Student: The target is large ribosomal subunit protein bL9 from Candidatus Taylorbacteria.

Target sequence: MKVVLNQDIKGVGKKFEVKDVSDGYACNYLIPNKLAARASSSAIDEASKALSQIETRRKIQEDLVHKNLKSLAGASVIFAEKASERGHLFAGIHEDLIAAEIKKQLGVDLVPSFIFLEKPIKTVGGHEIKIKAKGEEAVVKIIVDRF

Starting minibinder: SKEEEEAIRLRIRILVRLDKIDEIVKNNPKFQEKIKMLEAMARMYSKKEDLEKILKEVKELYKAVEKDQKQ

Co-folded model of the target and the binder:
């Protein structure tokens, strides 16, 4: 039977997707636990509208990041974090914290998903990160001072 | 210019450090006037040499805050 997912479910699909699943799985697990709802025509229409709004928002965000790539390229963002005497941070700097500081210091709003960081930053000193949008990228310098 | 870039980085370093000190002390009036004064000074001065002096004062402020928190 067809169901509309109420949340992301690993191995099944994403929130608001219409999925064709076995009747037993839907009736005995997904629907009773409110993980999905029966795919009525109104439920499908509401899910389609929600997905369209999500995709439109993502495209707008990507366009804004892309327009700002030139101003971000070569810019610096400064952190002050507690670290050991050898320069190891007690907590790593992740994409969400980087996005927040980019907004504060550079005035650019971006969602952390546009920041490409292989590993959390765990040491003081200079680091480089990439911001990617529409197949283009900018390198931003991250400077971590010991607090 | 290169000197202007260094001064901008120094100002940001000062302000970032003062924000963290403010979070630690919260509403403790013992330190609040000093924090506000150093913020105003960091925004007022543009020369590298002046900002370096302010950064030194911020570092000394943090040492005083650390000592107070341990007592």
């Amino acid at each position: 039977m067809k169901v509309v997912l109420n949340q992301d479910i690993k191995g099944v699909g994403k929130k608001f997707e219409v999925k064709d699943v076995s009747d037993g799985y839907a009736c005995n697990y997904l629907i009773p636990n409110k993980l999905a709802a029966r795919a009525s025509s109104s439920a499908i229409d509401e899910a389609s509208k929600a997905l369209s709004q999500i995709e439109t928002r993502r495209k707008i965000q990507e366009d804004l990041v892309h327009k700002n790539l030139k101003s971000l390229a070569g810019a610096s963002v400064i952190f002050a974090e507690k670290a050991s005497e050898r320069g190891h941070l007690f907590a790593g700097i992740h994409e969400d914290l980087i996005a927040a500081e980019i907004k504060k210091q550079l005035g650019v709003d971006l969602v952390p998903s546009f920041i490409f960081l292989e590993k959390p930053i765990k040491t003081v000193g200079g680091h480089e990160i990439k911001i990617k949008a529409k197949g283009e990228e900018a390198v931003v310098k991250i400077i971590v001072d010991r607090f | 210019s290169k000197e202007e870039e260094e001064a901008i980085r120094l100002r940001i370093r000062i302000l970032v450090r003062l924000d963290k000190i403010d979070e630690i002390v919260k509403n403790n009036p013992k330190f609040q006037e000093k924090i506000k004064m150093l913020e105003a000074m960091a925004r007022m001065y543009s020369k590298k040499e002046d900002l370096e002096k302010i950064l030194k004062e911020v570092k000394e402020l943090y040492k005083a805050v650390e000592k107070d928190q341990k007592q």

Tutor: All structures and changes in binding here are computed predictions, unconfirmed by measurement.

Student: What does V16Y+R17Q do to the binder?

Tutor: In its first helix, V16 touches target A80, while R17 rests against target F147 and hydrogen-bonds to the target's R146 backbone. The variant is predicted to bind worse than the start, which remains the baseline. It has no reliable placement on the target, so its contacts are unknown.

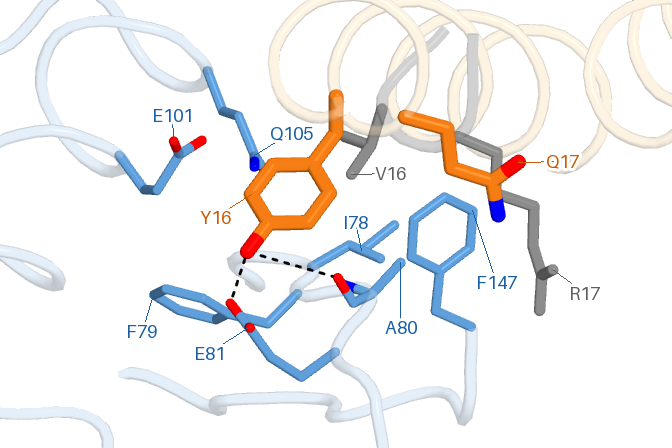
V16Y+R17Q near target I78, A80 and F147, with old side chains gray, new ones orange and target residues blue. Only one of the repeated predictions is pictured each time, with dashes for its possible hydrogen bonds; a bond that most other predictions lack is treated as absent in the text.

Student: What about K20M+I21T?

Tutor: Both original residues touch target F147. Binder K20 also lies against target A80, hydrogen-bonds to its backbone and forms a salt bridge with target E81. The predicted effect is negative, and the pose uncertain. Methionine cannot replace lysine's polar bonds, though the smaller threonine may also matter.

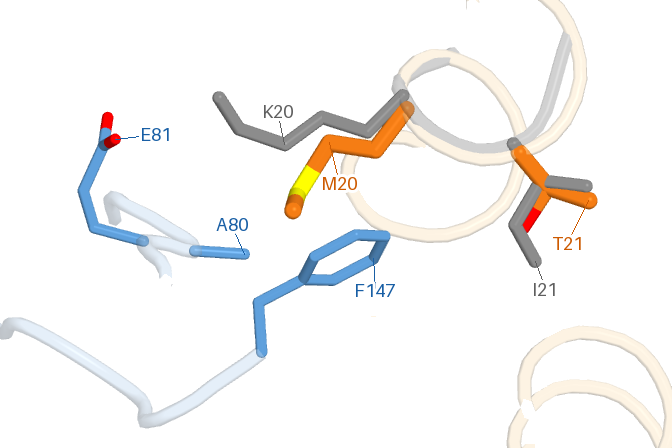
K20M+I21T laid onto the baseline pose, beside target A80, E81 and F147.

Student: And R9I+Y62F?

Tutor: Binder R9 touches target I78, near the similarly charged target K141. Y62, in the binder's third helix, meets target F147 and hydrogen-bonds to target K82. The pair is predicted to be harmless but no improvement, so the baseline stays. Both replacements keep the nonpolar contacts, suggesting that the hydrogen bond is dispensable.

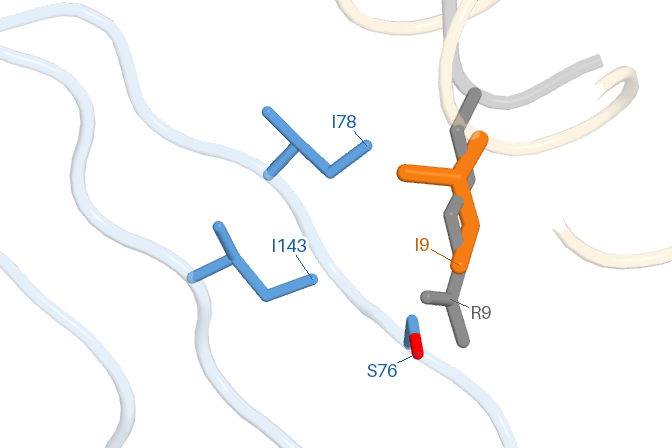
R9I beside target S76, I78 and I143.

Student: How does K2R+R9V fare?

Tutor: Binder K2 has no lasting partner, while R9 leans on target I78. This variant is inferior by the score. Without a dependable pose, the contacts offer no explanation.

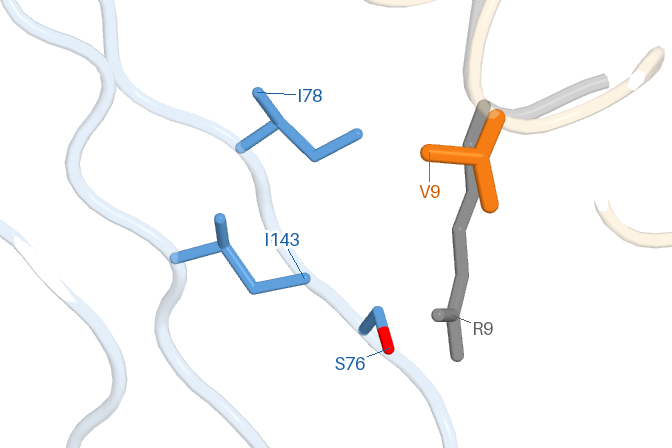
R9V with target S76, I78 and I143.

Student: What happens with K20I+Y62S?

Tutor: Binder K20 bonds to target A80 and E81, Y62 bonds to target K82, and both touch target F147. The swaps are expected to reduce affinity. The placement is unclear, but losing lysine's bonds or the aromatic ring's bulk could be responsible.

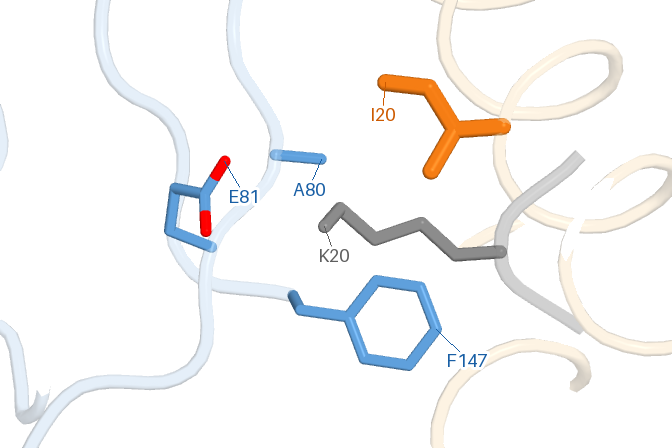
K20I near target A80, E81 and F147.

Student: And R17L alone?

Tutor: It replaces the arginine that reaches target F147 and the R146 backbone, and is predicted to be harmful. No trustworthy pose emerges. Leucine's side chain cannot donate a hydrogen bond, so hydrophobicity alone may be insufficient here.

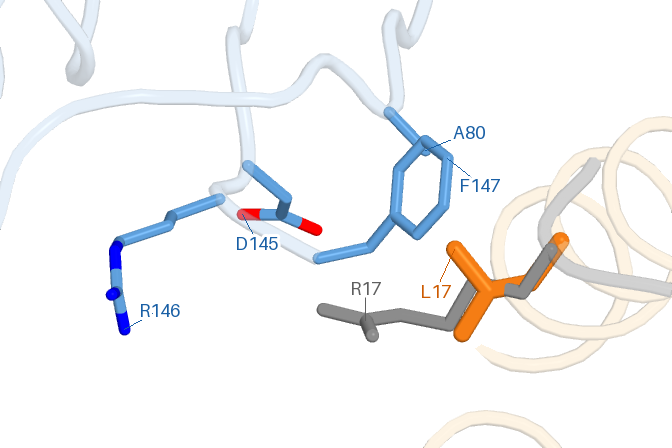
R17L beside target D145, R146 and F147.

Student: What about R9L+R13N+K20E?

Tutor: Binder R9 and R13 touch target I78, while R13 and K20 form salt bridges with target D145 and E81, respectively. The variant is predicted to bind worse. Its geometry is uncertain, but it plausibly loses both bridges, and the new glutamate could repel target E81.

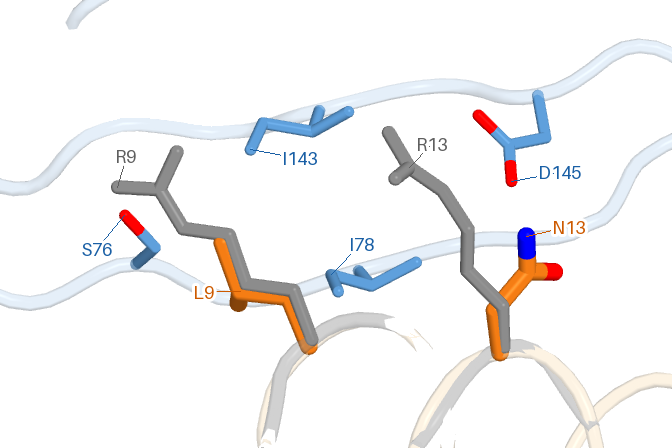
R9L+R13N laid onto the baseline pose, near target I78, I143 and D145.

Student: How about K2N+R17F?

Tutor: Binder K2 makes no regular contact, whereas R17 engages target R146 and F147. The predicted effect is negative, with no settled pose. Phenylalanine, like leucine, lacks a side-chain hydrogen-bond donor, although this pair does not isolate its effect.

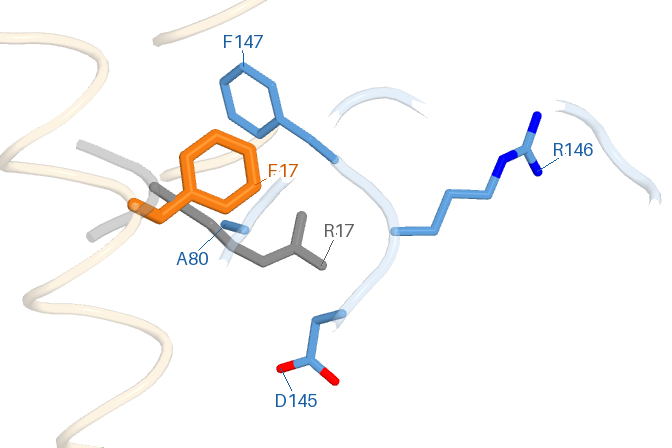
R17F near target D145, R146 and F147.

Student: What does R13K+R17A+Y62L do?

Tutor: Binder R13 meets target I78 and D145; R17 and Y62 touch target F147 and bond to target R146 and K82, respectively. The combination is inferior by the score and cannot be placed reliably. Lysine preserves the charge, but the other swaps remove bulk and hydrogen-bonding groups, which may account for the loss.

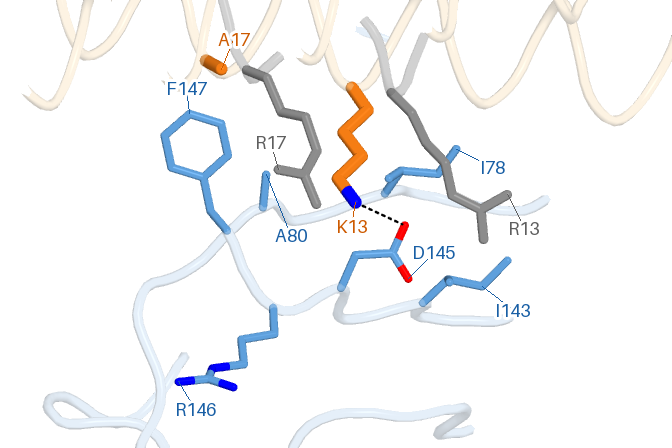
R13K+R17A with target I78, D145, R146 and F147.

Student: And R13Y+R17M?

Tutor: These arginines supply the salt bridge to target D145 and the bond to the target's R146 backbone. Replacing them this way is expected to reduce affinity. The new contacts are unresolved, but losing positive charge near an aspartate could contribute.

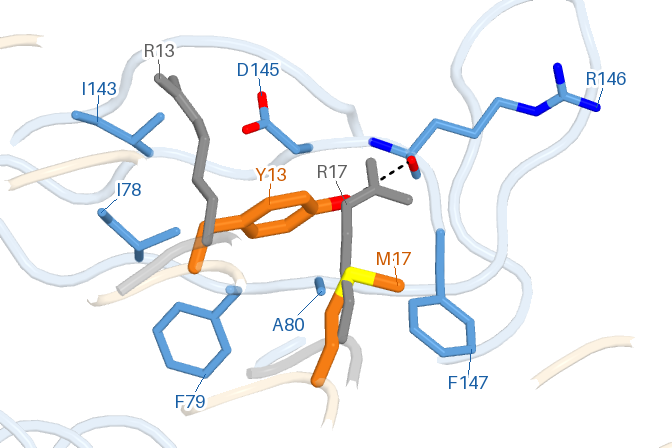
R13Y+R17M beside target I78, D145, R146 and F147.

Student: What happens with E5M+I12Q+R17W?

Tutor: Binder E5 has no stable contact, I12 touches target I78 and Q105, and R17 meets target R146 and F147. This variant is predicted to bind better and becomes the baseline.

Binder Q12 stays against target I78 and adds hydrogen bonds to target Q105 and the S76 backbone. W17 lies against target F147 and hydrogen-bonds to target D145, while M5 finds no regular partner. Elsewhere, binder V16 gains contact with target I78 as binder R9 and R13 lose it, and binder D19 forms a salt bridge with target K104.

Tryptophan may suit this spot because, like arginine, it combines a long reach and a flat surface with a hydrogen-bond donor. The earlier replacements for R17 lack either the size or the donor. Still, no single swap can take the credit.

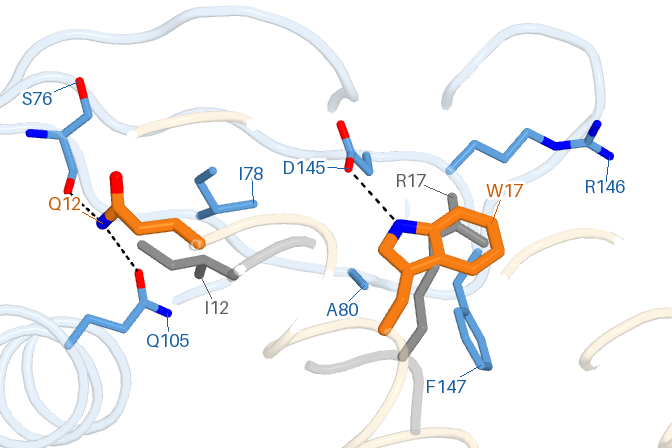
I12Q+R17W among target S76, I78, Q105, D145 and F147.

Student: On that baseline, what about R13S+K20Q?

Tutor: Binder R13 pairs with target D145, and K20 engages target A80, E81 and F147. The predicted effect is strongly negative, with no credible pose. Neutral side chains cannot keep either salt bridge, a likely cause.

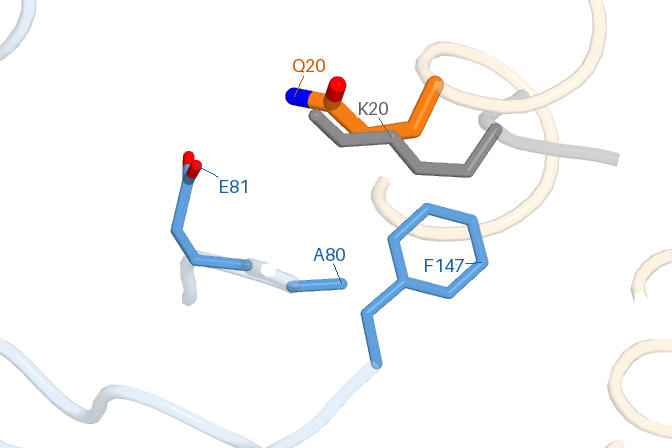
K20Q beside target A80, E81 and F147.

Student: How does E23K+I24L fare?

Tutor: Binder E23 has no consistent partner, and I24 touches target F147. The pair is predicted to be helpful, so both swaps join the baseline. L24 keeps that contact, while K23 sits near target K104, where like charges would normally repel. Leucine might fit the ring better, but the contacts do not clearly explain the gain.

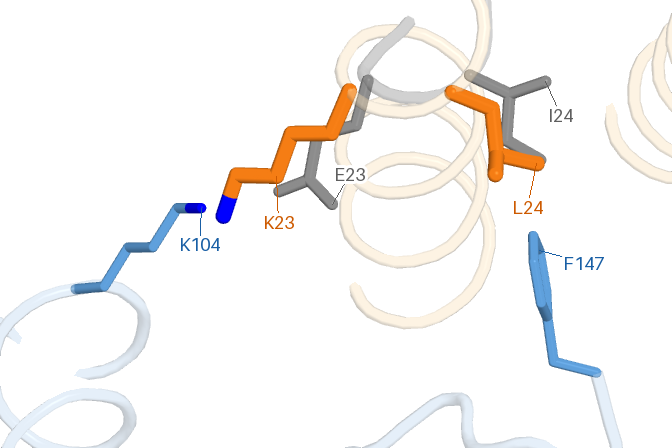
E23K+I24L near target K104 and F147.

Student: And R13E+K20V?

Tutor: Binder R13 and K20 still bridge to target D145 and E81. This variant is predicted to bind far worse. Its placement is unreliable, but glutamate probably repels target D145, and valine cannot make lysine's polar bonds.

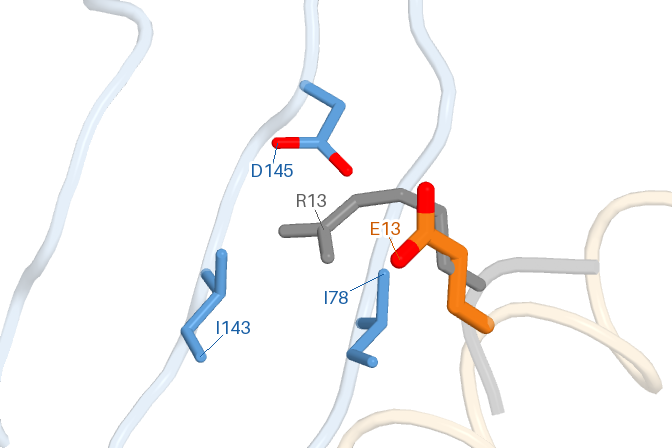
R13E with target I78, I143 and D145.

Student: What does R9V do alone?

Tutor: Binder R9 now touches target I143 and remains near target K141. The swap is expected to enhance affinity and is kept. Valine only grazes target S76, I78 and I143, and binder L24 loses contact with target F147.

Relief of charge repulsion is plausible. Yet earlier variants removing R9, including K2R+R9V, bring no gain, so the benefit seems to depend on the rest of the sequence.

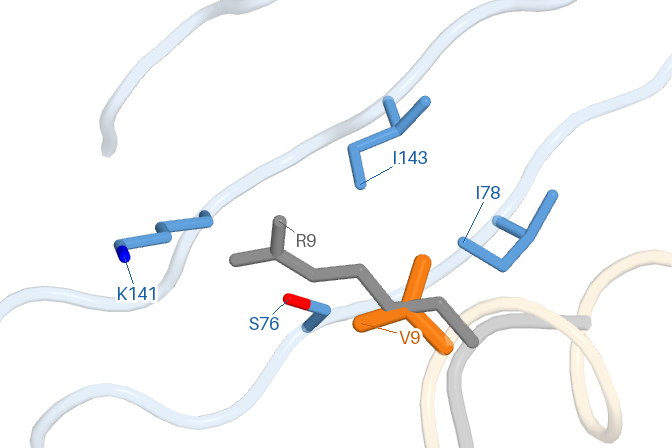
R9V near target S76, I78, K141 and I143.

Student: What about Y62K+Q69L?

Tutor: In the binder's third helix, Y62 touches target F147 and bonds to target K82, while Q69 has no persistent contact. The variant is superior by the score and becomes the baseline. K62 loses the hydrogen bond but still touches target F147, presumably through its hydrocarbon stem, and binder L24 returns to that ring. L69 has no regular partner. Better packing around target F147 may explain the gain, though neither swap is isolated.

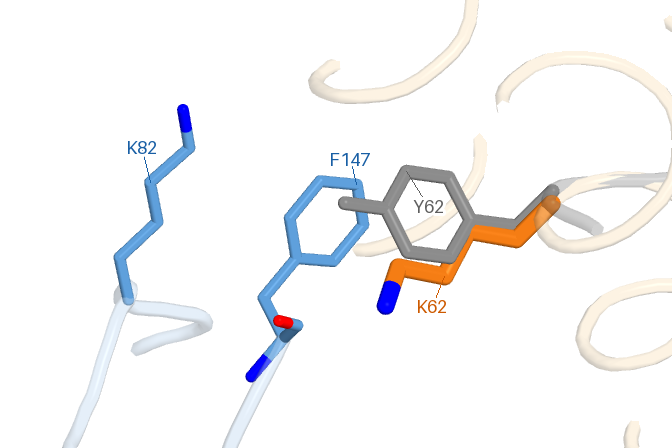
Y62K beside target K82 and F147.

Student: Which design is best overall?

Tutor: The one carrying E5M+R9V+I12Q+R17W+E23K+I24L+Y62K+Q69L. It is predicted to bind far better than the start, with a confidently modelled interface.

Final sequence: SKEEMEAIVLRQRILVWLDKIDKLVKNNPKFQEKIKMLEAMARMYSKKEDLEKILKEVKELKKAVEKDLKQ

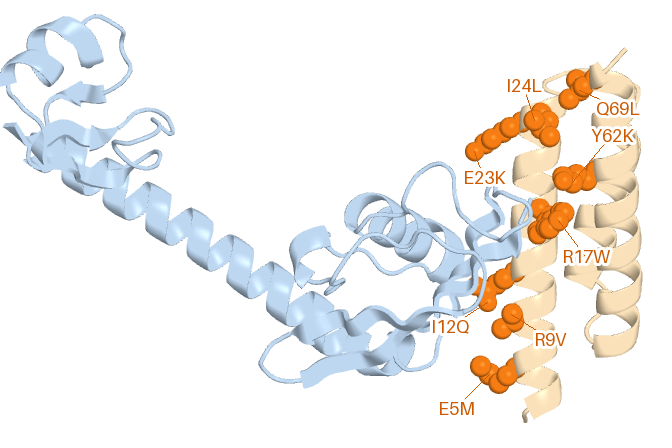
The whole final complex, with the target pale blue, the binder pale orange and side chains that differ from the start as orange spheres.

Student: What does this target want from a binder?

Tutor: The predictions favor a first helix that combines complementary charges with nonpolar packing. Positive binder R13 and K20 pair with target D145 and E81, and negative binder D19 pairs with target K104. Binder K20 also bonds to the target's A80 backbone.

At binder position 17, they favor a large, flat hydrogen-bond donor: tryptophan covers target A80, D145 and F147 and bonds to the aspartate. Hydrocarbon from binder K20, I21, L24 and K62 also gathers around target F147. Binder Q12 offers an amide to target Q105 and the S76 backbone, while compact V16 fits against target I78 and Q105. In this setting, binder position 9 does better with small, neutral valine than with arginine.

The predictions argue against removing the positive charges at binder positions 13 and 20 together, and against a purely nonpolar side chain at 17. Because most swaps come in groups, these preferences are firmer for the combination than for any single residue.